Interviewer: The target is a mono/diheme cytochrome c family protein from Alphaproteobacteria: MRLALALALVAGPALGEGLLPYEDAERVAEGRALYAENCASCHGADLEGEPDWQTPDAEGYLPAPPHDETGHTWHHPDPLLVRIVTEGTEAIVGGDYRSTMIGFGDILSEEEILNVLAYIKSTWPDEIRKMHDEMNARASGG

The starting design is a 68-residue minibinder: QSILEYLPEEFREFLKQFNPAERQAILAMDLPDGAGAPFNSEKISEEEYQRLLKKYNEFEDEKYGEFR

Predicted complex (target, then binder):
Amino acid sequence: MRLALALALVAGPALGEGLLPYEDAERVAEGRALYAENCASCHGADLEGEPDWQTPDAEGYLPAPPHDETGHTWHHPDPLLVRIVTEGTEAIVGGDYRSTMIGFGDILSEEEILNVLAYIKSTWPDEIRKMHDEMNARASGG
Amino acid sequence: QSILEYLPEEFREFLKQFNPAERQAILAMDLPDGAGAPFNSEKISEEEYQRLLKKYNEFEDEKYGEFR
């Protein structure tokens, strides 16, 4: 009977988690430093994005969106977020889609990319993380 | 793997009402990059962009309204 209770406790951490280690304090701390170095200049030190981020600039590009709960990062499953950061959206969308955000695959390792995304997710309200985890579960289930 | 396979079913259905240029503008609104939509007056006018943004925001409000 205690073994069954222990098994239930072990299964609990799988709830609300995806591929991103947002509950791992060391990986989140590394991600925060990497975010400050590579992302904050565009996405904001407080993940707030650039002003008027839904209004195109004179060249027709949208400014960098927020990575907090007011943006749209949490609308996307972990595999897509990893690809966006690794390859850049031009490679993923194709055609004549243009983006000012480079792919980071030659600059950051896969682990470092996961840590950056884990840091970002760690800042979201619990309800947002829960919705994001549900989306990840649905995407992987097909 | 196509970007469409990563998008939620509801968003894929929403996209069906738009032509290819409009879909790229919508994707630029939705993707978390330093947005690169192929906007100019010859592809999507500023007026057309505002109509698309309104439709996109209505979709977002309907799907995520409690979390704005």

Where do they meet?

Designer: A central binder loop lies across the target's His76, Thr89 and Tyr97. The binder's first helix sits near target Leu80 and Arg83, and its last runs past target His72, Trp74 and Met131. All structures and binding effects here are computed predictions, not measurements.

Interviewer: What does A35G+F39E+Y56F do?

Designer: It is expected to enhance affinity and becomes the running best. Binder Ala35 only grazes the target, whereas Gly35 makes backbone hydrogen bonds with target Leu62 and Thr100, perhaps because the loop can settle closer. Binder position 39 trades target Pro56 and Gly60 for Asp96, and Phe56 still touches target His72 without tyrosine's hydrogen bond. No single edit can take the credit.

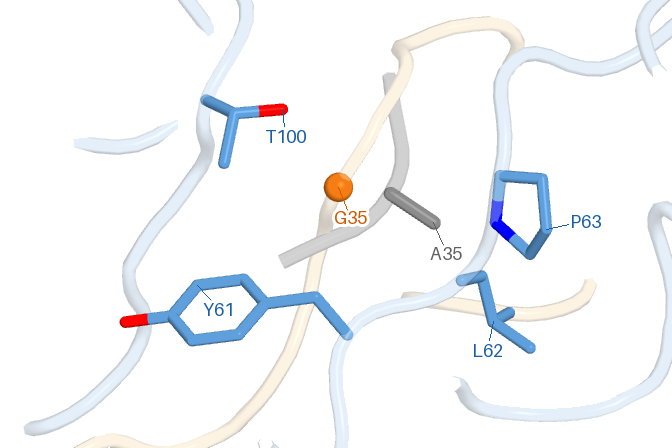
A35G near target Leu62 and Thr100, with the old side chain gray, the new orange and target residues blue. Each close-up shows one of several predicted models, with close polar atoms joined by dashes; a bond that most other predictions lack is treated as absent in the text.

Interviewer: And D30M+L31F+G35A on that design?

Designer: Predicted affinity decreases sharply. In the binder's loop, Phe31 leaves target Thr89 for His76, Leu80 and Ile84, while Ala35 loses the bond to target Thr100. Binder Met30 keeps its backbone bond. The added bulk may unsettle the loop.

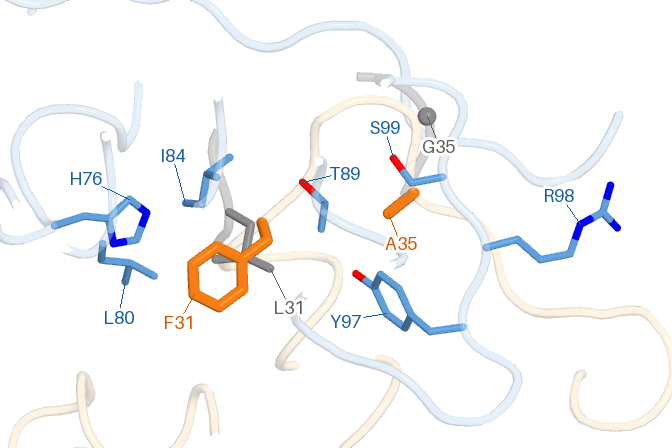
G35A and L31F with target His76, Ile84, Thr89 and Tyr97.

Interviewer: What about L7Y+N40V+F67Y?

Designer: Predicted affinity increases, so these edits carry forward. Binder Tyr7 reaches target His76, where leucine had no steady contact. In the last helix, Tyr67 adds target Trp74 to Glu127 and Met131, while binder Val40 has no steady partner. The extra aromatic contact plausibly helps.

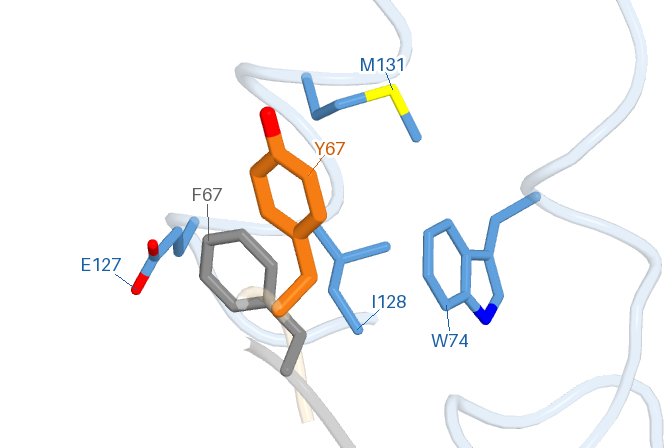
F67Y beside target Trp74, Glu127 and Met131.

Interviewer: How does S2E+Q24M+D30S fare?

Designer: This variant is expected to enhance affinity and takes over as the running best. In the binder's first helix, Glu2 forms a salt bridge with target Arg83, which neutral serine cannot. In its third, Met24 offers target Tyr97 a less polar neighbor, and Ser30 keeps the backbone bond to target His76 but loses the side-chain one. Binder Gly36 gains a bond to target Arg98 as Gly35 loses its bond to target Thr100, so that link seems dispensable.

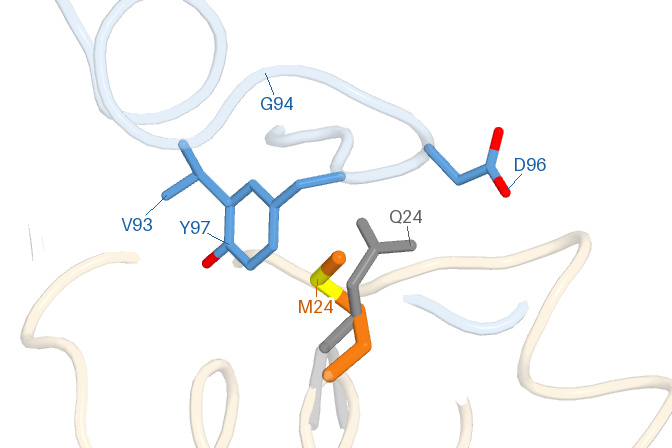
Q24M beside target Val93 and Tyr97.

Interviewer: What comes of A28M+L31I+Y64N?

Designer: It is expected to reduce affinity. Binder Met28 adds target Leu62, and Ile31 shifts from target Tyr97 to Thr89. Binder Asn64 keeps target Trp74 but loses His75 and Met131, suggesting that a small polar group covers this patch poorly.

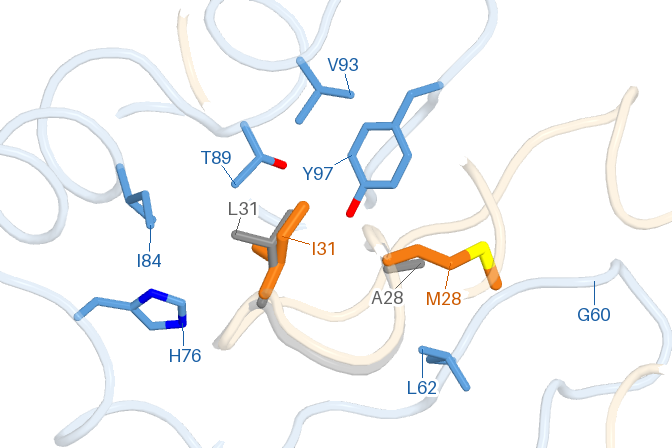
L31I and A28M with target Leu62, Thr89 and Tyr97.

Interviewer: And M24R+G36P+Y67R?

Designer: There is a large decrease in predicted affinity. Proline has no backbone NH and restricts the loop's shape, either of which could explain why binder Pro36 loses the bond to target Arg98. The arginines make only glancing contacts, replacing firmer ones with target Tyr97, Trp74 and Met131.

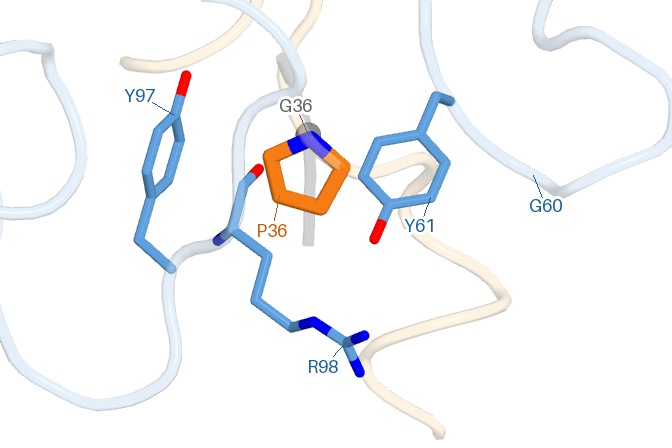
G36P near target Tyr97 and Arg98.

Interviewer: What happens with M29F+S30L+Y67L?

Designer: Predicted affinity decreases steeply. Binder Phe29 and Leu30 lose their backbone bonds to target His72 and His76, and binder Leu67 no longer reaches target Trp74. Leu30 does rest against both histidines, but that apparently cannot compensate.

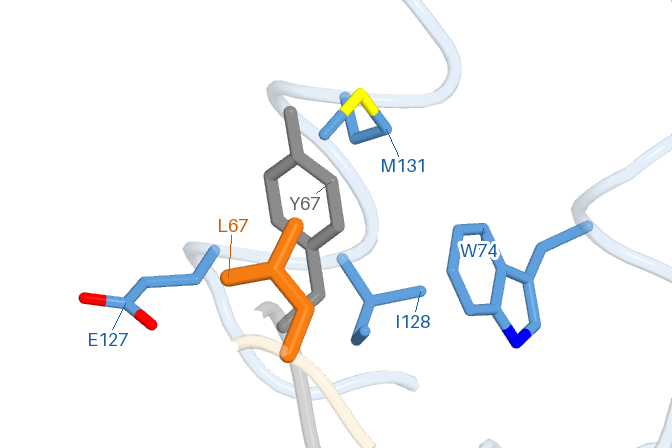
Y67L with target Trp74, Glu127 and Met131.

Interviewer: How about S30M+G35A+Y64F?

Designer: It is expected to reduce affinity greatly. The edited positions keep their partners, so their contacts do not explain it. Binder Met30 and Ala35 also appeared together in an earlier unfavorable variant, which casts suspicion on both without separating them.

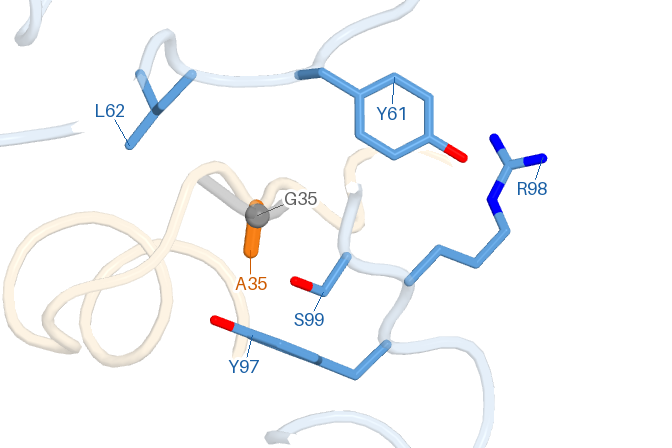
G35A near target Leu62 and Tyr97.

Interviewer: What does Q1M+P32Y+D33Q do?

Designer: Predicted affinity falls a long way. Binder Asp33 hydrogen-bonds to target Thr89, Tyr97 and Ser99, and the longer, neutral glutamine loses that network. Binder Tyr32 leaves proline's place against target Thr73, His76 and Ile84, and Met1 drops the bond to target Val93. The loop seems to need a precise fit.

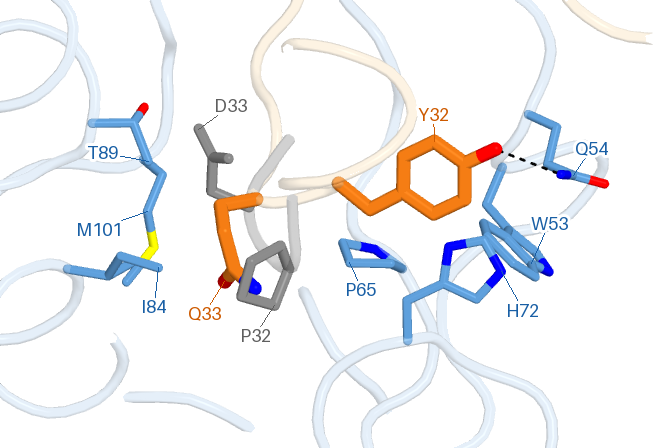
P32Y and D33Q with target Pro65, His72, Ile84 and Thr89.

Interviewer: And E39R+L53F+F56T?

Designer: These edits are expected to reduce affinity substantially. Binder Arg39 removes a like-charge pairing with target Asp96, and Phe53 adds target Leu62. However, the smaller binder Thr56 loses target His72, which may outweigh both.

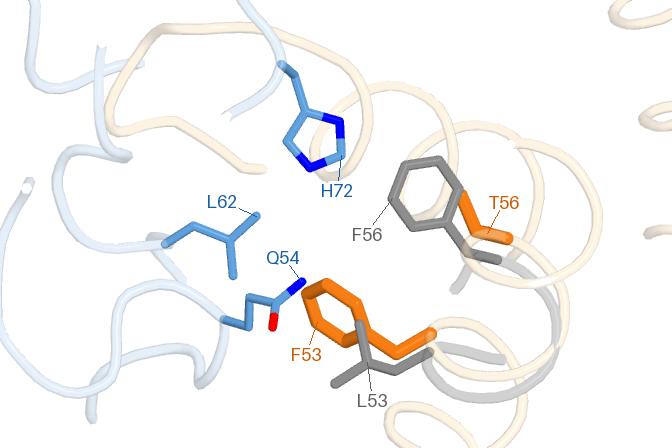
L53F and F56T near target Gln54, Leu62 and His72.

Interviewer: What about Y7G+M24H+R68Q?

Designer: Predicted affinity decreases markedly. Binder His24 still meets target Tyr97, but Gly7 and Gln68 give up the target's His76 and Trp74. The salt bridge to target Arg83 also goes, possibly because glycine loosens the binder's adjoining first helix.

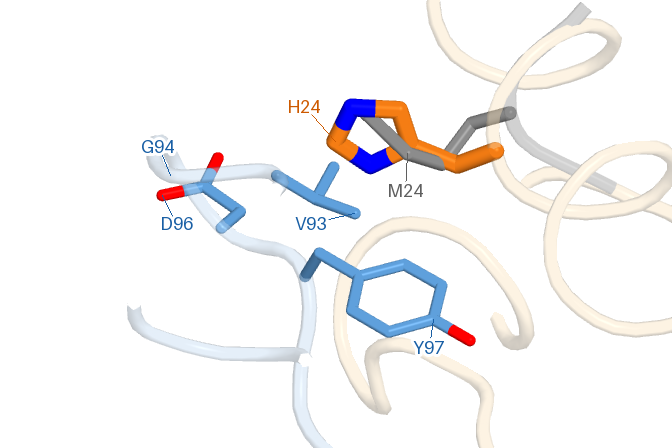
M24H beside target Asp96 and Tyr97.

Interviewer: How does Y6H+V40I+F56Y compare?

Designer: Predicted affinity decreases. Binder Tyr56 regains its hydrogen bond to target His72, but the shorter His6 loses target Pro79 and the bond to target Arg83. Binder Ile40 also loses the contact valine now has with target Asp96. One restored bond seems insufficient.

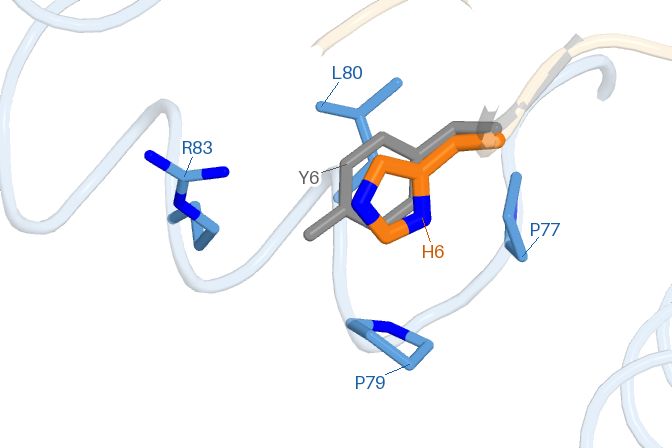
Y6H with target Pro77, Pro79, Leu80 and Arg83.

Interviewer: And Q1F+V40H+Y64A?

Designer: A large reduction in affinity is expected. Binder Phe1 touches target Val93 without glutamine's hydrogen bond, while His40 gains one to target Asp96. Binder Ala64 cannot span target Trp74, His75 and Met131 as tyrosine does, a likely cost.

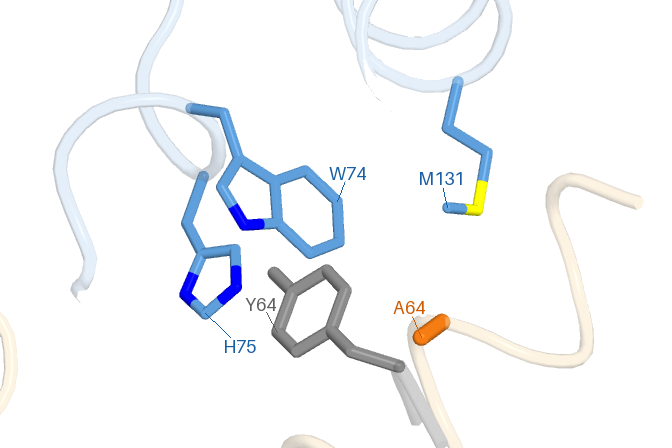
Y64A with target Trp74, His75 and Met131.

Interviewer: What follows from Y7L+D33I+F56S?

Designer: Predicted affinity drops sharply. Binder Ile33 stays against target Thr89 and Tyr97, but its hydrocarbon side chain cannot accept hydrogen bonds from their hydroxyls. Binder Leu7 and Ser56 also forfeit the ring contacts with target His76 and His72.

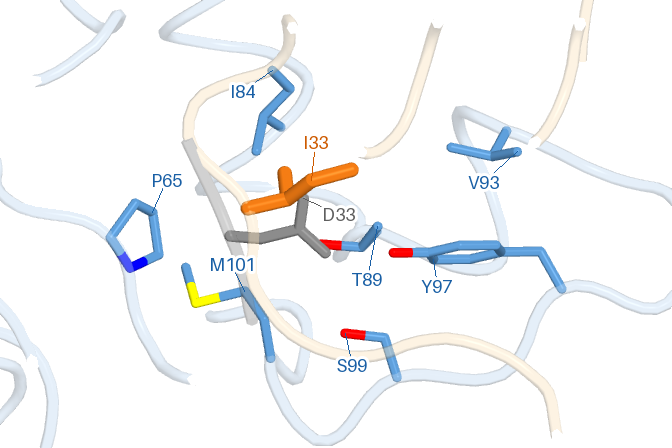
D33I among target Thr89, Tyr97 and Ser99.

Interviewer: What about L31M+P38V+Y64A?

Designer: It is expected to reduce affinity considerably. Firm contacts become marginal at each binder position: 31 with target Tyr97, 38 with target Arg98, and 64 with target Trp74 and Met131. Binder Asp33 also loses its bond to target Tyr97, suggesting a disturbed loop.

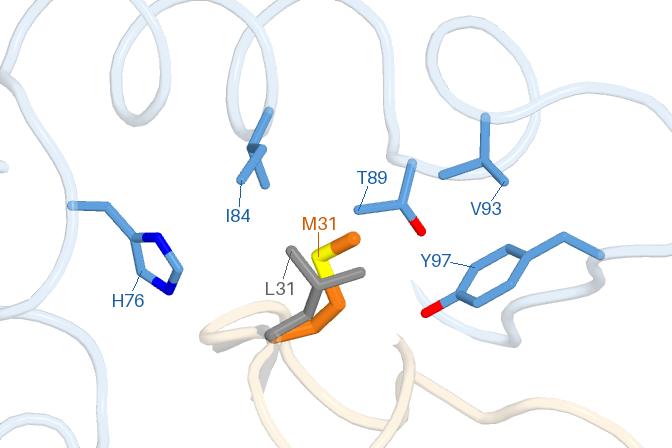
L31M with target His76, Thr89 and Tyr97.

Interviewer: And Q1W+G34F+E39N?

Designer: Predicted affinity decreases greatly. Binder Phe34 keeps backbone bonding to target Thr100 and adds contacts including target Cys42, His43 and Met101. Binder Asn39 removes the like charge near target Asp96, while Trp1 loses the bond to target Val93. The contacts do not readily explain so large a fall, though the ring may crowd the loop.

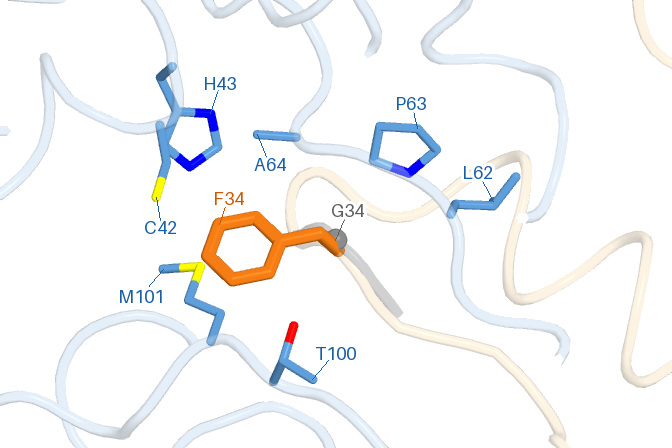
G34F among target Cys42, His43, Thr100 and Met101.

Interviewer: Which design is best overall?

Designer: The one combining A35G+F39E+Y56F, L7Y+N40V+F67Y and S2E+Q24M+D30S, with predicted affinity far above the start and a confidently modelled interface. Its sequence is: QEILEYYPEEFREFLKQFNPAERMAILAMSLPDGGGAPEVSEKISEEEYQRLLKKFNEFEDEKYGEYR

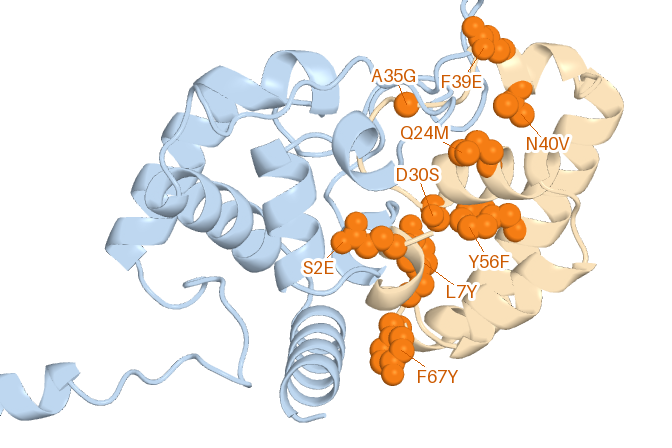
The final complex, with the target pale blue, the binder pale orange and side chains that differ from the start as orange spheres.

Interviewer: What does this target want from a binder?

Designer: Edits came in groups, so individual roles are inferred. The predictions favor a compact central loop: binder Pro32 for fit, Asp33 to accept bonds from the hydroxyls of target Thr89, Tyr97 and Ser99, and glycines at 34 to 36 for close backbone bonding.

Around it, they favor aromatic binder residues: Tyr6 by target Pro79, Tyr7 by target His76, Phe56 by target His72, and Tyr64 and Tyr67 over target Trp74 and Met131. An acid at binder position 2 appears to suit target Arg83, as methionine at 24 does target Tyr97.

They disfavor variants that shrink those rings, replace binder Asp33, or add bulk at positions 29 to 32 or in the glycine stretch, even when new contacts appear.